How does a small protein grip a helical surface where greasy side chains alternate with charged ones? It has to cover leucine, valine and methionine while making its peace with the lysine, arginine and glutamate next door. That is the problem posed by our target, the flagellar protein FlgN from Hyphomicrobiales incertae sedis.

The target sequence is: MSTRGAVIPMPTRDEAGHMVDRIVETVERLNSIMQRETELIRAAKLKEAGSLVEDKATLAGLYQRELEAVRAAASAIGRLVPDRAEVLRHRLAGLQETLSVNLAVVGTARAVAEDMMRTVADEVSRQQRPTVYGMQGQMAAPKAGPASISISRRS

We start from this 74-residue helical minibinder: SEEEKKKIFEEGEKVYKEIKEMIEEKTGGKPEIEAKVDFFFYLLLSAYKMGAPEEELEEVLDELERMYEAVKKL

Computed backbone of the complex, before any changes:
Amino acid sequence: MSTRGAVIPMPTRDEAGHMVDRIVETVERLNSIMQRETELIRAAKLKEAGSLVEDKATLAGLYQRELEAVRAAASAIGRLVPDRAEVLRHRLAGLQETLSVNLAVVGTARAVAEDMMRTVADEVSRQQRPTVYGMQGQMAAPKAGPASISISRRS
Amino acid sequence: SEEEKKKIFEEGEKVYKEIKEMIEEKTGGKPEIEAKVDFFFYLLLSAYKMGAPEEELEEVLDELERMYEAVKKL
Repeated sequence: MSTRGAVIPMPTRDEAGHMVDRIVETVERLNSIMQRETELIRAAKLKEAGSLVEDKATLAGLYQRELEAVRAAASAIGRLVPDRAEVLRHRLAGLQETLSVNLAVVGTARAVAEDMMRTVADEVSRQQRPTVYGMQGQMAAPKAGPASISISRRS
Repeated sequence: SEEEKKKIFEEGEKVYKEIKEMIEEKTGGKPEIEAKVDFFFYLLLSAYKMGAPEEELEEVLDELERMYEAVKKL
């Protein structure tokens, strides 16, 4: 507990300012990478979006540690560096907006992907239904997929 | 556990590669279908690297398995 917050019991003004400057920088970087990720997903450049994931995870971890420290010192920060605290508040609100857009874009892309795969299955069924007399019996009942077998049967 | 999460991710990689091979063989590589498969693998990769719970990784892997079955019927 004593080292968890990375907070000295009574930070100086300079220390409080440094804490806020660090997280503001981290928030700016996280905002930029999430905006780029959103752009790539919109463009269906999913391998390129995947290339950002490691860096995003690193920044998210850093952000969480820095936010924890700032929250532990929130009263001191508000008293000692109120102008910087206000900047941080605005940057956090901006990050929340960027996250909201990112999640909406991912959710939309997911829904489109799920609907398209159902359409592909329907095309196959429609093609088989009208023409091939003997093929009906050869479309055997579905069996467990390879991934399902691998997961459920690993011991 | 981290070991179990890794096994789930590695199985997802295997299933993803199999789906991509089937799409190429059966359709000559339709971009719209490939993009959807790429999206679900992106979800698995993102969840794994961001430290998502094992249950979430399994849910995304289940979606890849469903796509495997759908493409198999092409």

The structures are models, and every effect on binding comes from a calculation on the interface, with no experiment behind it. Each mutant changes the binder and is compared with the baseline, the best design up to that point.

We begin with E63K, in the binder's third helix. The glutamate forms a salt bridge with target R110 but also lies near the like charge of E114. This mutant is predicted to bind more tightly. The pose shifts, and the lysine pairs with E114 and lies against M117, which binder F40 now reaches too. Although R110 becomes a like-charged neighbor, the new pairing and added packing seem to outweigh that cost. E63K enters the baseline.

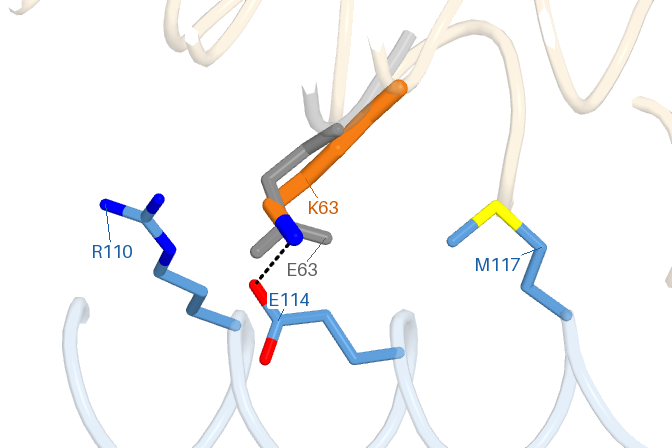
E63K beside target R110, E114 and M117, with the old side chain in gray, the new one in orange and target residues in blue. These views use one predicted model apiece and draw its polar contacts as dashes; some don't hold up in repeat predictions, and the text doesn't count them.

In the same helix, E56V replaces a glutamate that has no lasting contact with the target. The predicted effect is strongly negative, and the model cannot settle on a reliable pose. The contacts offer no explanation, though valine's poor fit to helices may play a part.

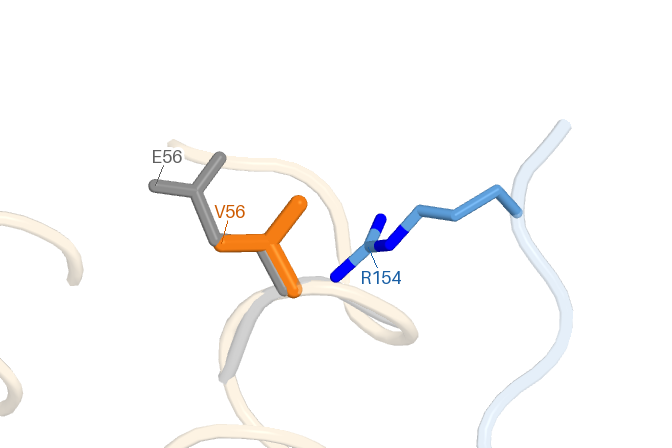
E56V laid onto the earlier design's pose, with target R154.

E69R reverses the charge at another third-helix position without a steady partner on the target. It is expected to hurt. The pose moves, but the arginine finds no partner either, so the cause is unclear.

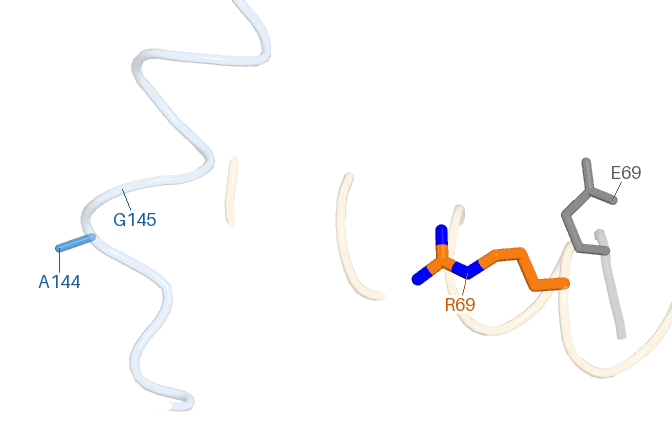
E69R with target A144 and G145.

Now to the second helix, where F40A removes a ring resting on target A113, E114 and M117. This is predicted to diminish binding sharply, and no dependable pose emerges. A methyl group presumably cannot fill the space the ring occupies.

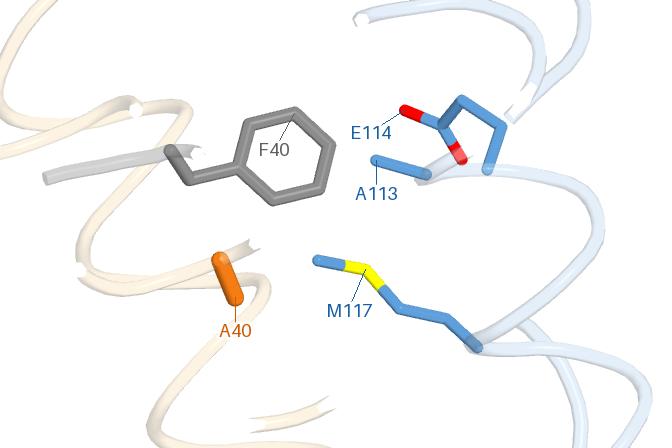
F40A with target A113, E114 and M117.

One turn away, K36A shortens a lysine that leans on target M116. The calculation strongly favors it. The alanine sits against both A113 and M116, while binder E32, I33 and F39 gain contact with target M116, V120 and V106, respectively. Binder K63 lets go of M117. The likely lesson is that a small side chain here lets the helices nestle together, improving the fit of its neighbors. We carry K36A forward.

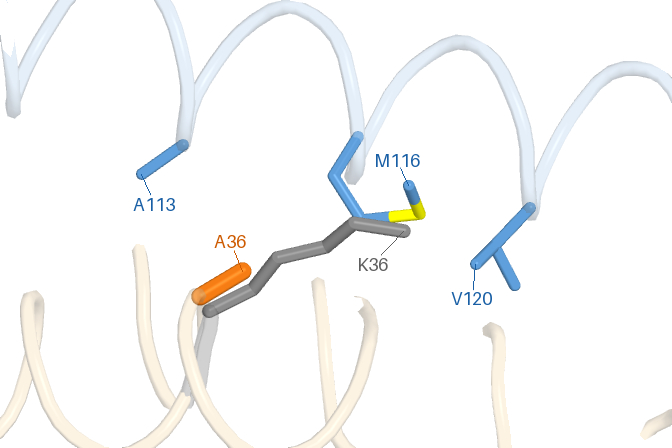
K36A with target A113, M116 and V120.

M67F puts a ring in place of a third-helix methionine that touches target M117. Predicted binding is about the same. The phenylalanine reaches V120 as well as M117, but binder A70 loses V120, so one contact may simply replace another. The baseline stands.

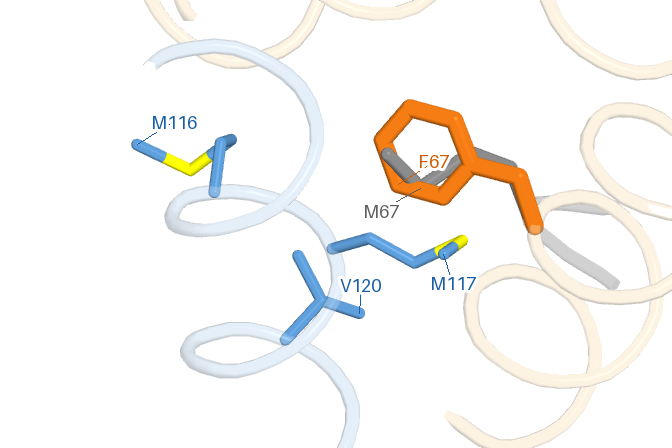
M67F with target M116, M117 and V120.

What about M67I, a branched substitute for that same methionine against target M117? The calculation again shows no real preference. Isoleucine keeps M117, and binder A70 again loses V120. Apparently several hydrophobic shapes serve equally well here.

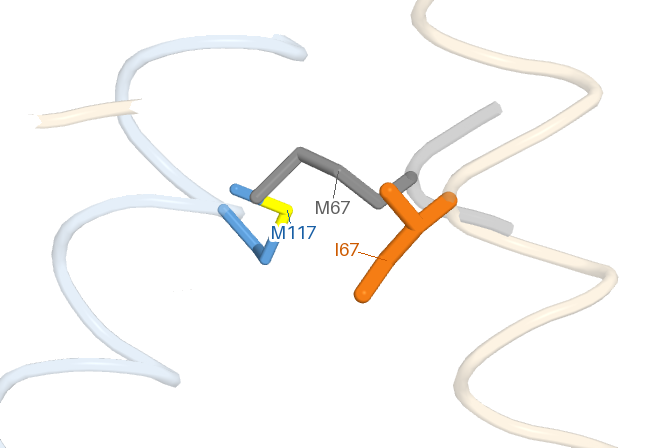
M67I with target M117.

Further along, A70L enlarges an alanine that touches target V120. This mutation is predicted to boost binding. The leucine trades V120 for M117 and A121, and its longer side chain probably covers more of this nonpolar stretch. A70L joins E63K and K36A in the baseline.

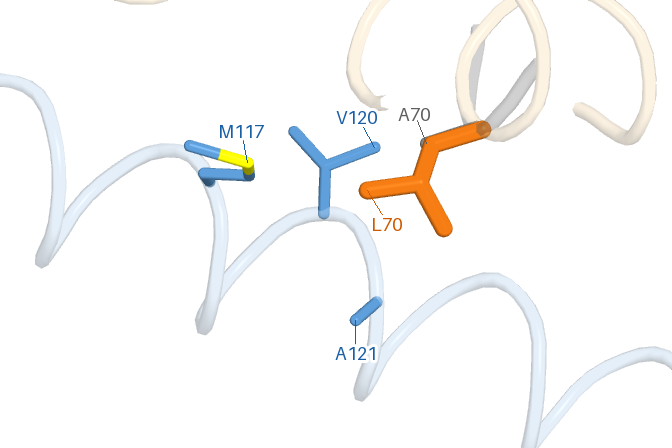
A70L with target M117, V120 and A121.

At the end of the second helix, M50F changes a methionine lying on target K56 and A57. The predicted effect is neutral. The ring keeps both and extends to A60, while binder S46 loses target V53. Gain and loss may cancel, and we keep methionine.

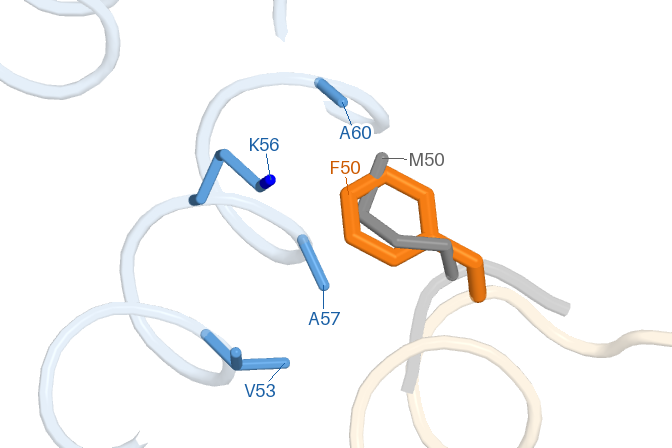
M50F with target V53, K56, A57 and A60.

L45H brings a polar ring to a second-helix position where leucine covers target G50 and V53. It is expected neither to help nor to hurt. Histidine retains only V53, but binder S46 gains a hydrogen bond to target K56, and binder M50 reaches A60. These adjustments may compensate, and the baseline is unchanged.

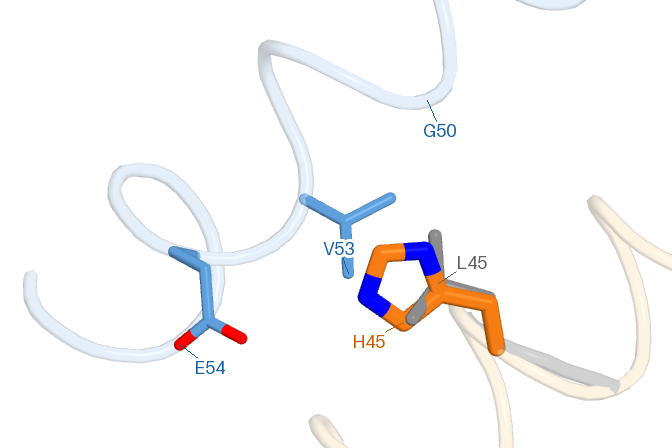
L45H with target G50, V53 and E54.

Next consider F39E. This second-helix phenylalanine spans target L46, V106, A109, R110 and A113, and the mutation puts a charge in its place. The mutant is predicted to bind about as tightly as the baseline. Glutamate keeps all of these but V106, which binder Y42 picks up, and it hydrogen-bonds to the backbone of R110. Binder K63, meanwhile, comes near the like charge of R110. An aromatic ring seems dispensable here, but the swap brings no advantage and is set aside.

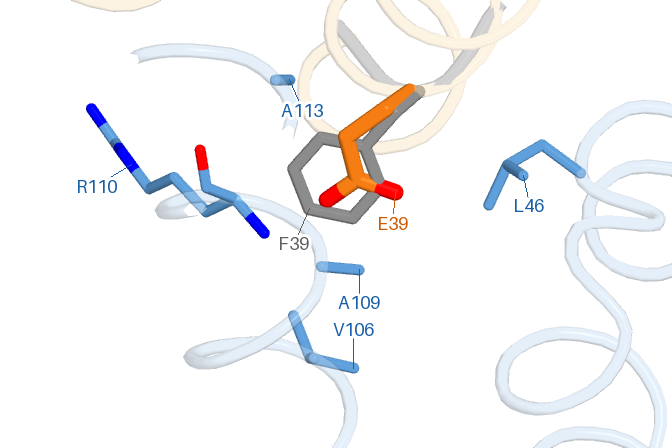
F39E with target L46, V106, A109, R110 and A113.

A36K restores the original lysine where alanine now meets target A113 and M116. Binding is predicted to be much weaker. The lysine touches only M116. Binder E32 loses M116, F39 loses V106 and L74 loses V120, although L70 gains V120. This mirrors the earlier result and supports the idea that a long side chain props the interface open.

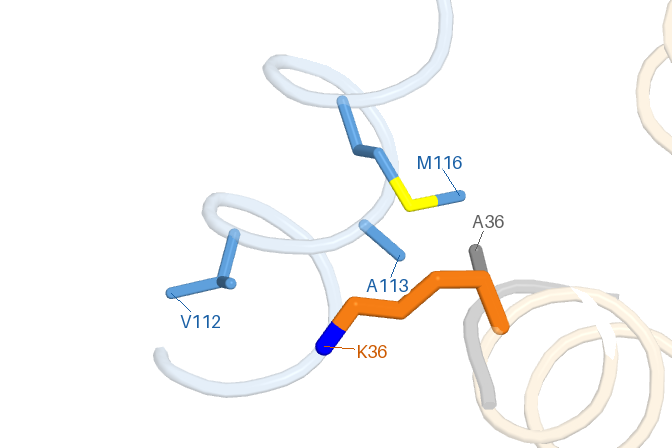
A36K with target V112, A113 and M116.

Over in the first helix, Y16I replaces a tyrosine that only grazes target K47. The calculation is indifferent. Isoleucine makes no steady contact with the target, and binder K63 regains M117. The position appears peripheral, so the tyrosine stays.

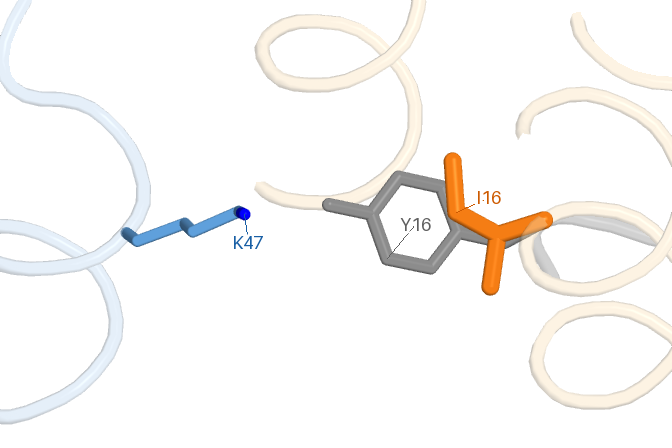
Y16I with target K47.

F39I tries a smaller hydrophobic side chain in place of the ring spanning target L46, V106, A109, R110 and A113. Predicted binding holds level. Isoleucine keeps L46, A109 and A113, and binder Y42 gains L46, perhaps making up for what is lost. We retain phenylalanine.

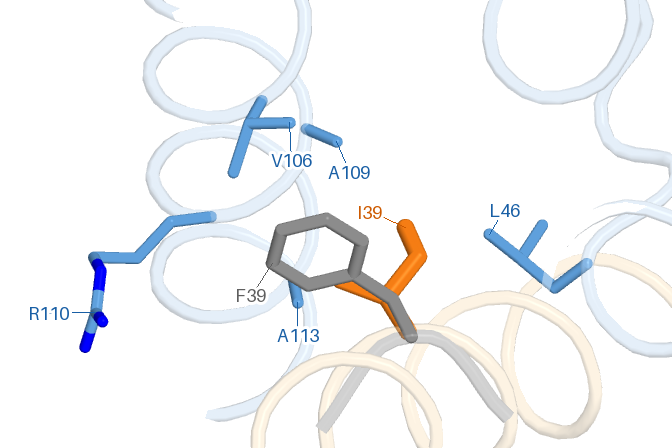
F39I with target L46, V106, A109, R110 and A113.

F39Y instead adds a hydroxyl to that ring, which lies between target L46 and the helix bearing V106 and R110. The calculation disfavors it. Tyrosine hydrogen-bonds to the backbone of V106 but no longer packs against that residue, while the other contacts persist. Since glutamate is tolerated, polarity alone is an unlikely culprit, and the extra length may be the trouble.

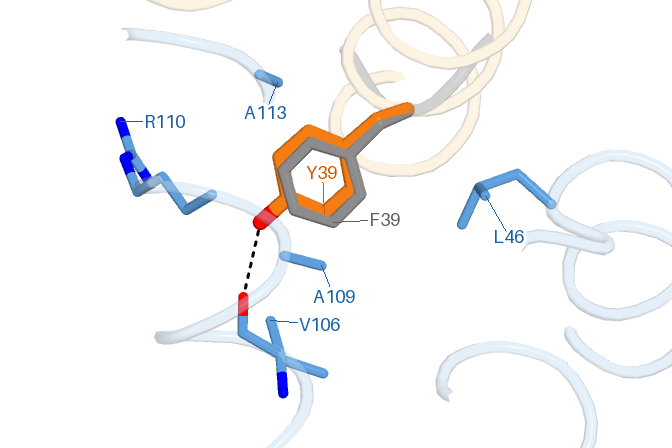
F39Y with target L46, V106, A109, R110 and A113.

A36Y places an aromatic ring where alanine fits against target A113 and M116. This mutant is predicted to bind far more weakly. Tyrosine keeps both and adds M117, and binder E59 forms a salt bridge with target R110. Yet binder F39 loses V106, and L74 loses V120 and E123. As with lysine, bulk here seems to spoil the fit elsewhere, even though the residue itself touches more of the target.

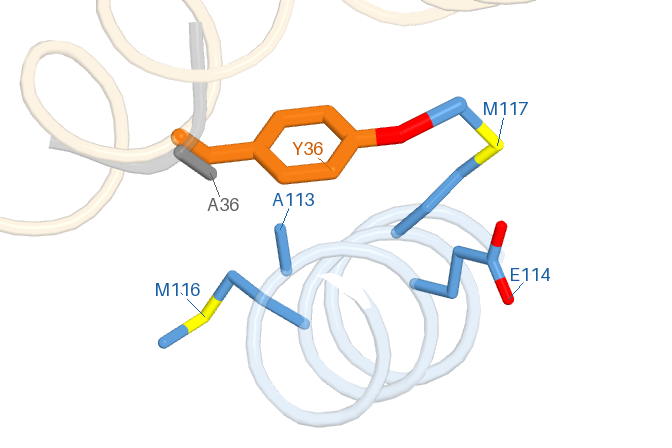
A36Y with target A113, E114, M116 and M117.

L45I exchanges the leucine on target G50 and V53 for its isomer. The predicted effect is negligible. Isoleucine holds only V53, and binder K49 stops packing against target E54. Together with the histidine result, this suggests that the contact with G50 matters little. Leucine remains.

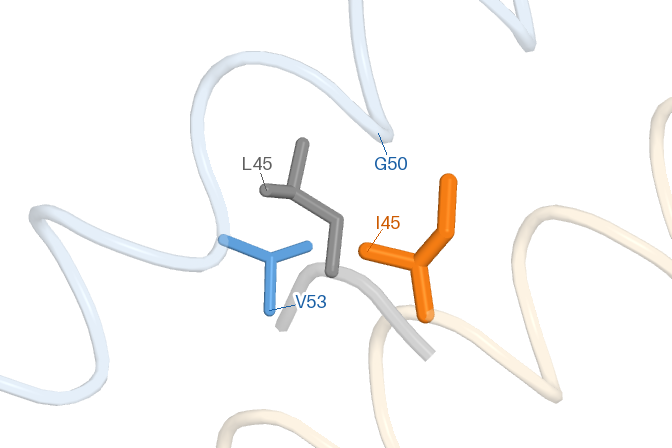
L45I with target G50 and V53.

F39W enlarges the ring that covers target L46, V106, A109, R110 and A113. It is expected to hurt substantially. Tryptophan reaches I41 but gives up V106 and R110. Binder D38 loses target L46, and binder K20 moves away from the like charge of K47. The pattern at this position suggests a size limit: glutamate and isoleucine fit, tyrosine is a little too long, and tryptophan is much too large.

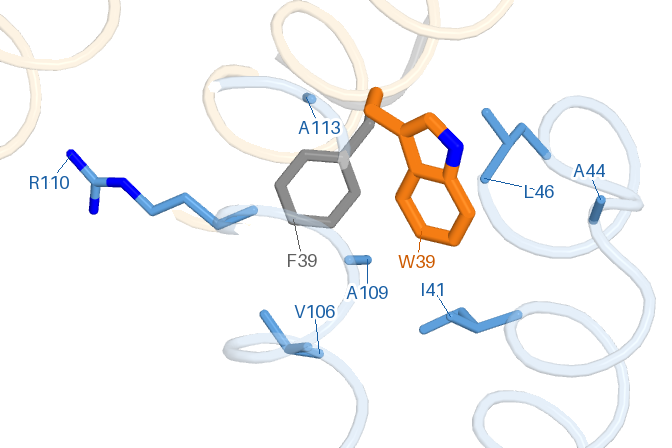
F39W with target I41, A44, L46, V106, A109, R110 and A113.

The best design overall is therefore K36A/E63K/A70L. It has a confidently modelled interface and is predicted to bind much more tightly than the starting design.

Its sequence is: SEEEKKKIFEEGEKVYKEIKEMIEEKTGGKPEIEAAVDFFFYLLLSAYKMGAPEEELEEVLDKLERMYELVKKL

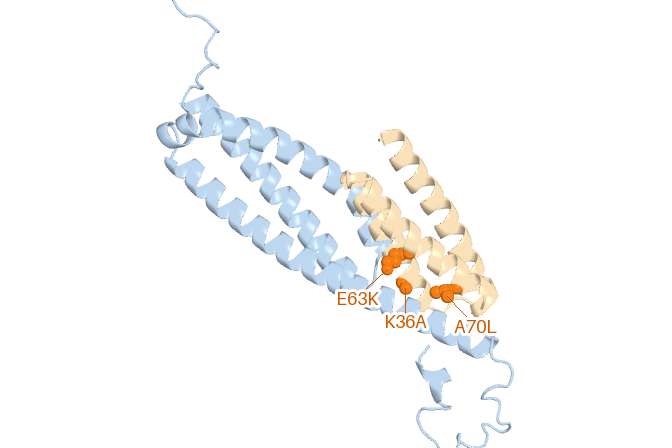
The whole final complex, with the target in pale blue, the binder in pale orange and side chains that differ from the start as orange spheres.

So what does this target want? The predictions favor a binder whose second helix lies close against it, with a small residue at position 36 facing target A113 and M116, and a substantial one, here F40, over A113 and E114. Position 39 accepts varied chemistry, provided it is no larger than phenylalanine. Binder Y42 hydrogen-bonds to target E37 and binder K49 pairs with target E54, though neither is tested by mutation.

On the third helix, the calculations prefer lysine at 63, facing target E114, and leucine at 70, covering M117 and A121. Binder positions 16, 45, 50 and 67 tolerate the substitutions tried. The changes to avoid, by these predictions, are bulk at 36, tyrosine or tryptophan at 39, and alanine at 40. E56V and E69R are disfavored too, a reminder that a residue with no steady target contact is not necessarily free to change.